A minibinder meets an SsgA family regulator

The starting design is a 77-residue minibinder with two helices and a short strand, set against an SsgA family sporulation and cell division regulator from Amycolatopsis. All structures and outcomes here are computed predictions, and none has been checked by experiment.

Target sequence: MTARTTLRRRITARLVPATNRPTAGWHVVRVTLTYRVSDPYAVTMDIPTTPAPVTWLLSRELLADGLDACCGIGDVQVEPDPLGDTATWIELRDPSGLIGPALLRFCRADLERFLDNTDAMVPAGTEATRINWTRELELLAGGEVA

Starting binder: SELEELLELLEAFEEAFEKLQVEFENKDLSKKEKKRVRRKIIRAKQLIYILQKLIDGGKSKHYWVYVPEYNGDDDDN

The two are predicted to dock like this:
């Protein structure tokens, strides 16, 4: 049996409209999280925003650390709900200004389950063993990046 | 030593990154070629960051986030 190399999960979140617009209230979105053993430090987050969907490439460590404490720098903040531990907040800002900021509220348990599943695939601290550095260098020189 | 191997890798990836930046500035590239080179640049930056974190022994928490282009820039349809 071939071991799983990609984990993809659709997780429900609540999206607050960009902070530069009047808040109309939250609306529910289906966010897709993707983890690949070939890119073991990263989680891809696909957000179905308007006018076009947005893909973010986030550090797995940031998401994990943000479950328990406010973490991040500048353009990305991940933090637990200060009044309880049932929600996790993720704020995303595009420094280029091409994409408006997004504030997302996730159920903590959904994120934690996803991250636990990624840890079962590639335990934290062992990520470097999954990187074929020679192949990555060759791909940068002439091949296509997957 | 492990540190020496990591430093050699870092140097190689930094060299690859610099070459990609020069390639990206080539005015003869098509839209598709620029997108491909941009993706390689992003990957190189990610790998360089990982190597720097490994060399640092994980002491600093340098989180990274990259946002690909999103305005439906598929081509000229």
């Amino acid at each position: 049996m071939t071991a799983r190399t990609t984990l993809r999960r659709r997780i429900t979140a609540r999206l607050v409209p960009a902070t530069n617009r009047p808040t109309a209230g939250w609306h529910v979105v289906r966010v897709t999280l993707t983890y690949r053993v070939s890119d073991p430090y990263a989680v891809t987050m696909d957000i179905p925003t308007t006018p076009a969907p947005v893909t973010w490439l986030l550090s797995r460590e940031l998401l994990a650390d943000g479950l328990d404490a406010c973490c991040g720098i500048g353009d990305v903040q991940v933090e637990p709900d200060p009044l309880g531990d049932t929600a996790t907040w993720i704020e995303l800002r595009d420094p280029s200004g091409l994409i408006g900021p997004a504030l997302l509220r996730f159920c903590r348990a959904d994120l934690e389950r996803f991250l636990d599943n990624t840890d079962a695939m590639v335990p934290a601290g062992t990520e470097a063993t999954r990187i074929n550095w020679t192949r990555e260098l060759e791909l940068l020189a002439g091949g296509e990046v997957a | 030593s492990e540190l020496e191997e990591l430093l050699e890798l870092l140097e190689a990836f930094e060299e690859a990154f610099e070459k990609l930046q020069v390639e990206f500035e080539n005015k003869d590239l098509s839209k598709k070629e620029k997108k491909r080179v941009r993706r390689k640049i992003i990957r190189a930056k990610q790998l360089i960051y990982i190597l720097q974190k490994l060399i640092d022994g994980g002491k600093s928490k340098h989180y990274w986030v990259y946002v690909p282009e999103y305005n439906g820039d598929d081509d000229d349809n």

The binder's helices rest against a largely hydrophobic patch formed by the target's Trp133, Leu137 and Leu140, while its strand pairs with the target's strand at Leu57 and Ser59. Each variant is compared with the baseline, the best design so far, beginning with this one. Replaced residues always belong to the binder, and the partners they touch belong to the target.

1. What happens with asparagine in place of Glu69, a loop residue with no lasting target contact? Predicted binding is essentially unchanged. Asn69 only grazes Thr55, so the lost charge probably had little role.

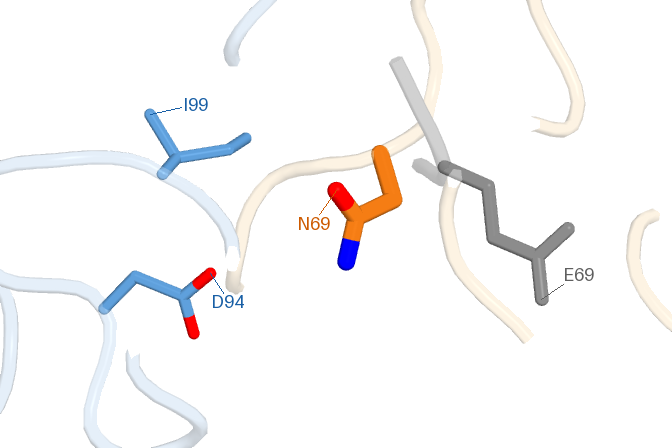
Asparagine in place of Glu69 near the target's Asp94 and Ile99, with the old side chain gray, the new one orange and target residues blue. Here and below, any dashes link polar atoms that lie close in one sampled model; some don't hold up in repeat predictions, and the text doesn't count them.

2. How does the binder fare with phenylalanine in place of Leu9, glutamine in place of Leu20 and arginine in place of Lys40? These helix residues touch Trp133, Leu140, and both Leu140 and Val145, respectively, and Lys40 also hydrogen-bonds to the Gly143 backbone. Computed binding goes down sharply. Phe9 moves to Leu137, Gln20 and Arg40 only brush the target, and the binder's Phe13 loses Trp133 and Glu136. The first helix seems to have shifted, though no single replacement can be blamed.

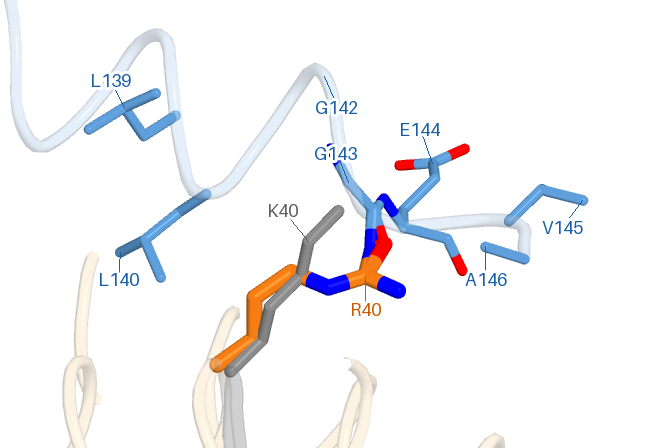
Arginine in place of Lys40, with the target's Leu139, Leu140, Gly143 and Glu144.

3. Does isoleucine in place of Arg36, which makes no steady contact from the second helix, matter? Predicted binding stays about level. Ile36 also fails to engage the target, suggesting that this position lies outside the interface.

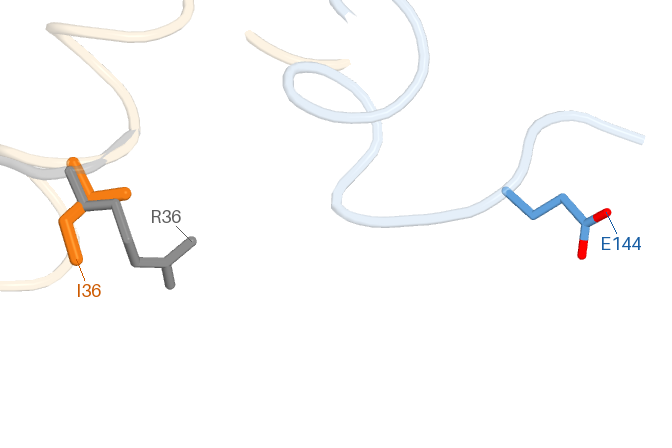
Isoleucine in place of Arg36, with the target's Glu144.

4. What about arginine in place of Tyr70, a loop residue lying against Ile99? Computed binding hardly moves. Arg70 skims Ala52, Pro53 and Val54 instead, so the ring's contact appears dispensable.

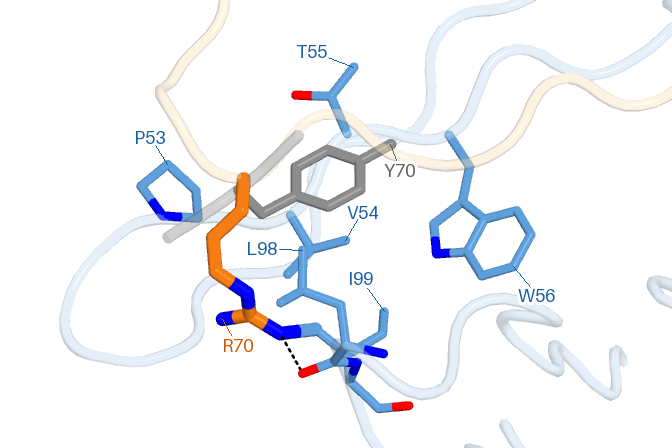
Arginine in place of Tyr70, with the target's Pro53, Val54 and Ile99.

5. What follows from lysine in place of Leu9, which meets Trp133 from the first helix? There is no clear predicted gain or loss. Lys9 still touches Trp133, plausibly because its hydrocarbon stem can stand in for leucine.

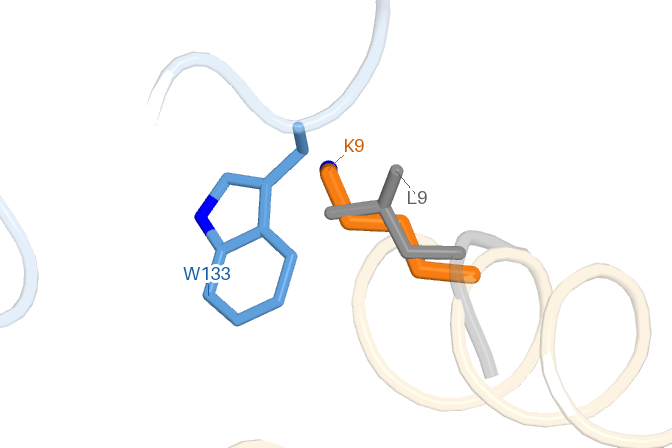
Lysine in place of Leu9, with the target's Trp133.

6. And phenylalanine in place of Lys40, which lies along Leu140 and Val145 and bonds to the Gly143 backbone? The predicted loss is large. The model cannot place this binder reliably, so its contacts are unknown. A rigid ring may fit poorly where a flexible chain did, and it cannot supply that hydrogen bond.

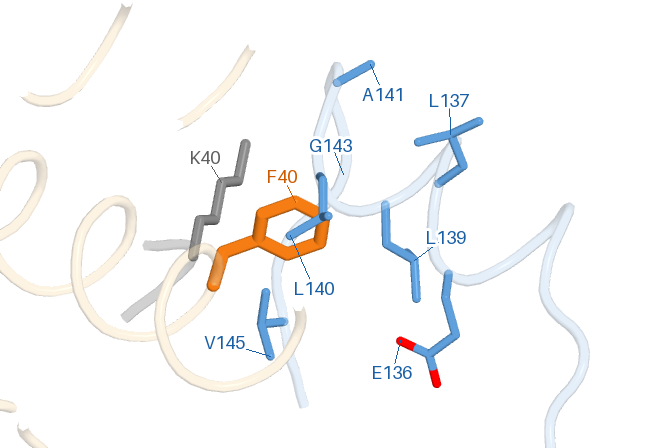
Phenylalanine in place of Lys40, overlaid on the earlier pose, with the target's Leu140, Gly143 and Val145.

7. What does valine in place of Tyr66 do, where the binder's strand bonds backbone to backbone with Leu57? Predicted binding is about the same. Val66 keeps the bond and adds side-chain contact with Leu57. Strand pairing uses main-chain atoms, which probably explains the tolerance.

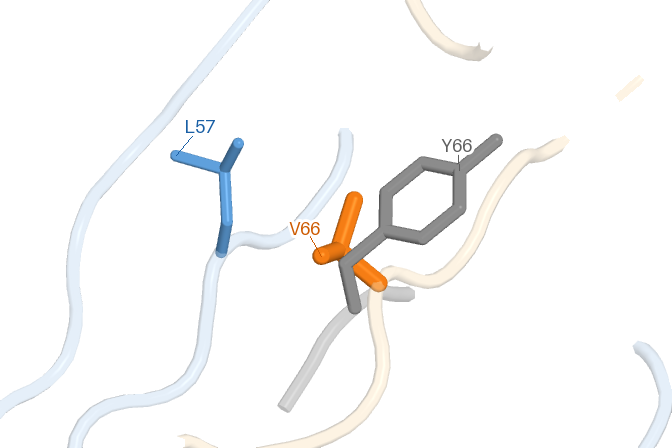
Valine in place of Tyr66, with the target's Leu57.

8. How about tyrosine in place of Phe13, whose ring sits among Trp133, Glu136, Leu137 and Leu140? Computed binding holds roughly steady. Tyr13 retains the hydrophobic partners, loses Glu136 and hydrogen-bonds to the backbone of Trp133 and Leu137. Those bonds may merely repay the cost of taking a hydroxyl out of water.

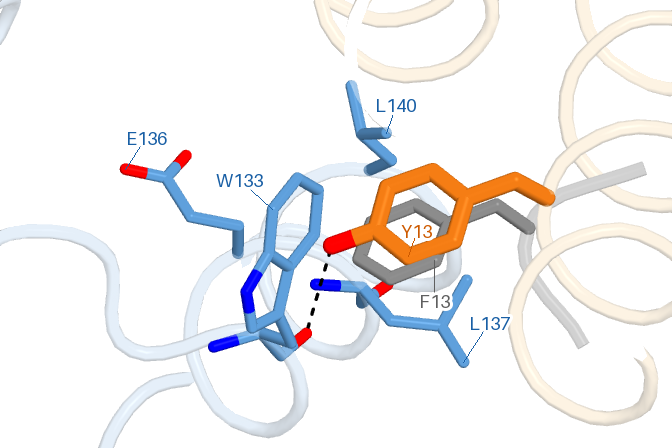
Tyrosine in place of Phe13, with the target's Trp133, Glu136, Leu137 and Leu140.

9. What comes of tryptophan in place of Lys40, the neighbor of Leu140, Gly143 and Val145? This variant is predicted to bind far more weakly, and no trustworthy pose emerges. As with phenylalanine, a broad ring seems ill suited to the end of this target helix.

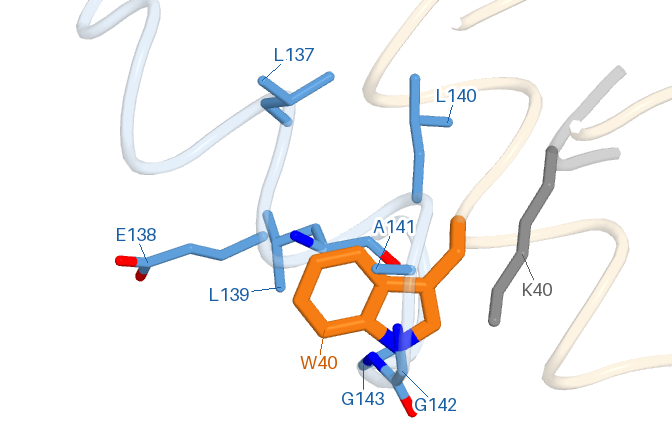
Tryptophan in place of Lys40, overlaid on the earlier pose, with the target's Leu139, Leu140 and Gly143.

10. Does phenylalanine in place of Val67, a loop residue touching Trp56, make a difference? Predicted binding is effectively unchanged. Phe67 trades Trp56 for Pro95, while the binder's Pro68 picks up Trp56 and its Tyr70 bonds to Asp94. The loop apparently has comparable ways to settle.

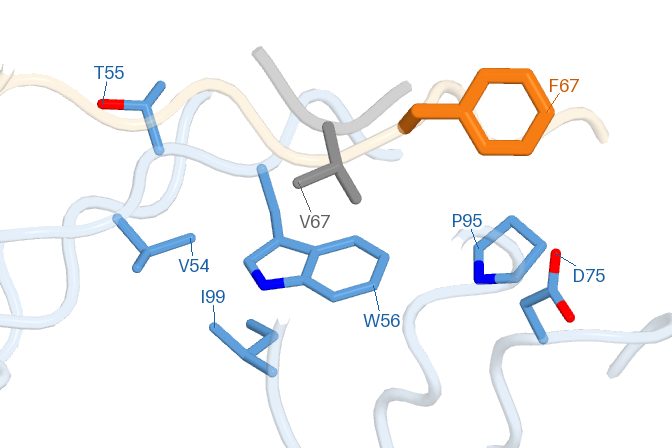
Phenylalanine in place of Val67, with the target's Trp56 and Pro95.

11. What results from phenylalanine in place of both Trp64 and Tyr66, with arginine in place of Tyr70? Trp64 nestles among Tyr41, Ala42 and Leu57 through Ser59, Tyr66 pairs with Leu57, and Tyr70 touches Ile99. Computed binding goes up, and this variant becomes the baseline. Phe64 keeps the old partners, Phe66 adds packing against Leu57, and Arg70 lies along Leu98 and Ile99. The strand may sit more snugly, but the credit cannot be divided, and Arg70 alone made little difference.

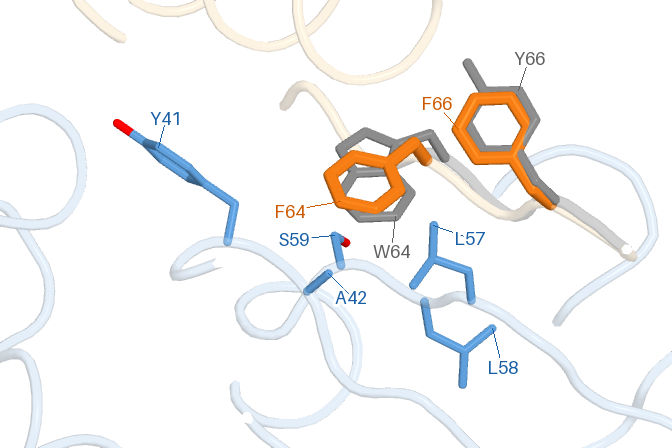
Phenylalanine in place of Trp64 and Tyr66, with the target's Tyr41, Ala42, Leu57, Leu58 and Ser59.

12. What of aspartate in place of Glu33, tryptophan in place of Leu54 and arginine in place of Pro68? In the second helix, Glu33 has no steady partner and Leu54 touches Ala128, while the loop's Pro68 meets Thr55 and Trp56. Predicted binding is reduced. Asp33 remains unengaged, Trp54 reaches Trp133 as well, and Arg68 gains a backbone bond with Thr55 but loses Trp56. Crowding or a looser loop could be responsible, though the contacts do not settle it.

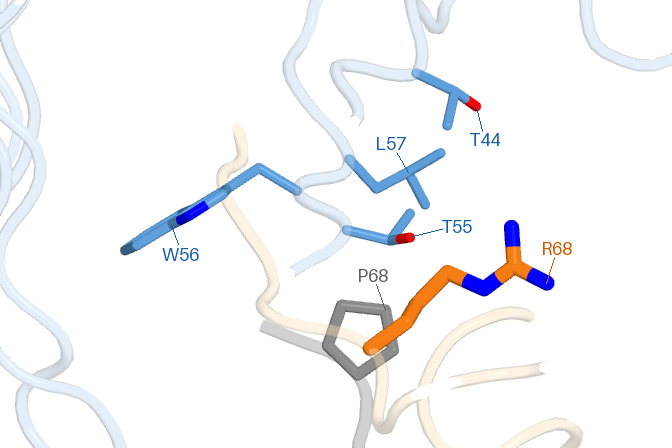
Arginine in place of Pro68, with the target's Thr55, Trp56 and Leu57.

13. What happens with leucine in place of His62, a loop residue only lightly touching Glu61? The result is a predicted gain, and the baseline now includes this replacement. Leu62 rests against Tyr41 and makes backbone hydrogen bonds to Ser59 and Glu61, and the binder's Phe64 bonds further with Ser59. Covering the tyrosine with a nonpolar side chain probably helps seat the start of the strand.

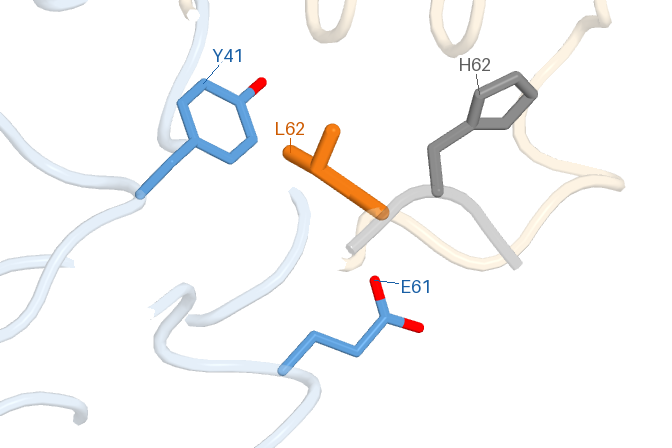
Leucine in place of His62, with the target's Tyr41 and Glu61.

14. How do tyrosine in place of Lys53, alanine in place of Val65 and asparagine in place of Val67 fare together? The helix's Lys53 forms a salt bridge with Glu61, the strand's Val65 touches Trp56, Leu58 and Val76, and Val67 meets Trp56 and Ile99. Computed binding goes down. Tyr53 contacts Tyr41 and hydrogen-bonds to Ser59 and Glu61, Ala65 keeps only Trp56, and Asn67 has no steady partner. Either the missing charge pair or the thinner packing could account for this.

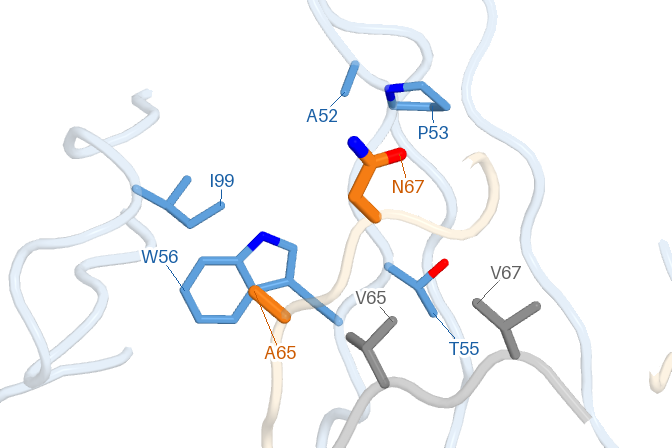
Alanine in place of Val65 and asparagine in place of Val67, with the old binder overlaid on the new pose, near the target's Trp56 and Ile99.

15. What does alanine in place of Val65 do alone, against Trp56, Leu58 and Val76? Predicted binding barely changes. Ala65 gives up Leu58 but keeps the others, so a methyl group seems sufficient here.

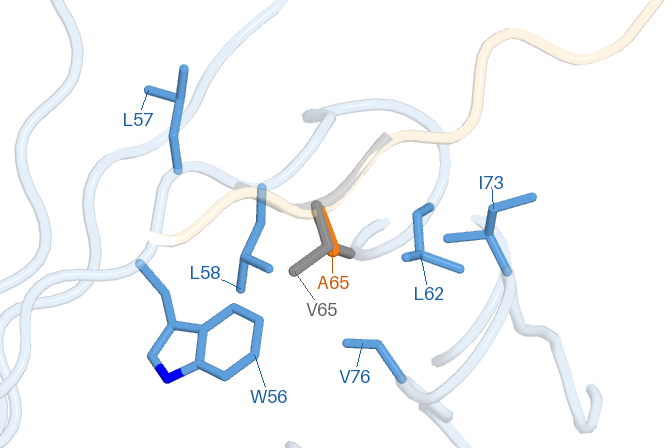
Alanine in place of Val65, with the target's Trp56, Leu58 and Val76.

16. And alanine in place of Val65, with asparagine in place of both Val67 and Glu69? The valines share Trp56 and also reach Leu58, Val76 and Ile99, while Glu69 grazes Thr55. Computed binding remains about where it was. Ala65 and Asn67 both touch Trp56, and Asn69 still grazes Thr55. This points to the Lys53 replacement as the likely problem in variant 14, although it was never tried alone.

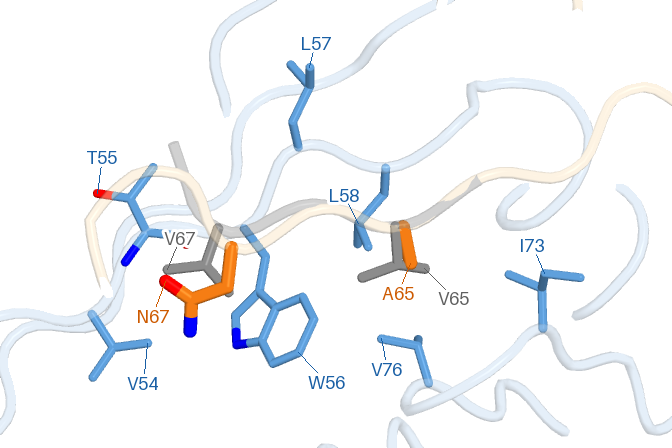
Alanine in place of Val65 and asparagine in place of Val67, with the target's Trp56, Leu58 and Val76.

17. What follows from valine in place of Leu20, tyrosine in place of Lys40 and alanine in place of Lys61? The first two touch Leu140, and the loop's Lys61 forms salt bridges with Glu61 and Asp65. Predicted binding is greatly reduced. Val20 loses contact, Tyr40 moves to Gly143 and Glu144, Ala61 cannot pair with the acids, and the first helix loses contacts with Trp133 and Leu137. The earlier rings at position 40 make Tyr40 a suspect, but all three replacements may contribute.

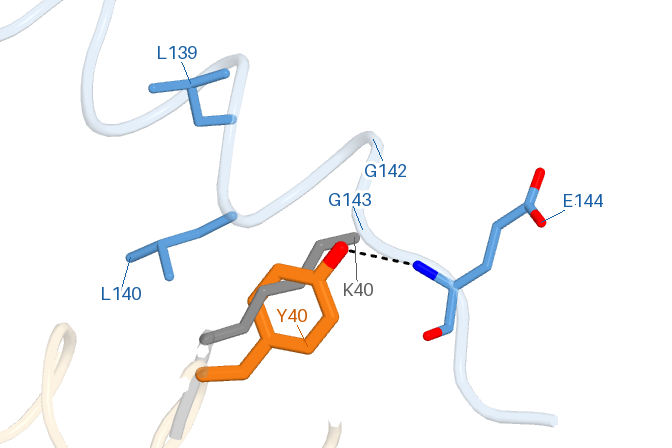
Tyrosine in place of Lys40, with the target's Leu140, Gly143 and Glu144.

The best design is variant 13, which carries Leu62, Phe64, Phe66 and Arg70. It is predicted to bind much more tightly than the start, with a confidently modelled interface in which Arg70 forms a salt bridge with the target's Asp94.

Final binder: SELEELLELLEAFEEAFEKLQVEFENKDLSKKEKKRVRRKIIRAKQLIYILQKLIDGGKSKLYFVFVPERNGDDDDN

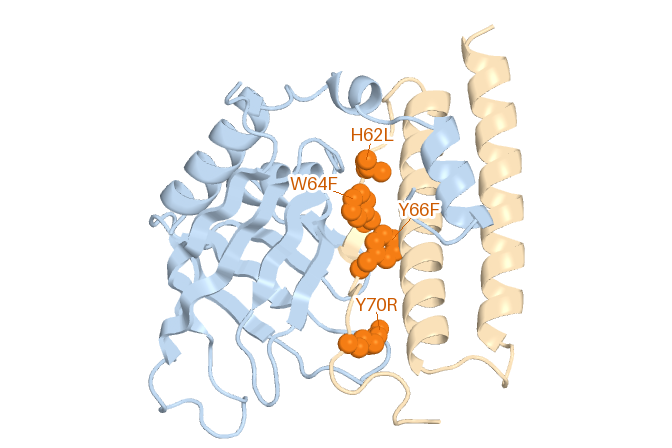
The final complex, with the target pale blue, the binder pale orange and side chains that differ from the start as orange spheres.

The predictions favor a binder that covers the target's Trp133, Leu137 and Leu140 with largely nonpolar helix residues, here Phe13, Leu20, Leu47, Ile50 and Leu51. They also favor a strand paired with the target's Leu57 and Ser59, with the binder's Leu62 and an aromatic ring at 64 against the target's Tyr41. Positive side chains at binder positions 43, 53 and 61 complement the target's Asp39, Glu136, Glu61 and Asp65, though none was tested alone. Binder positions 36, 65 to 67, 69 and 70 tolerate the single replacements tried. The clearest thing to avoid is a bulky ring at binder position 40, where the predictions favor keeping a slender, flexible lysine beside the target's Leu140.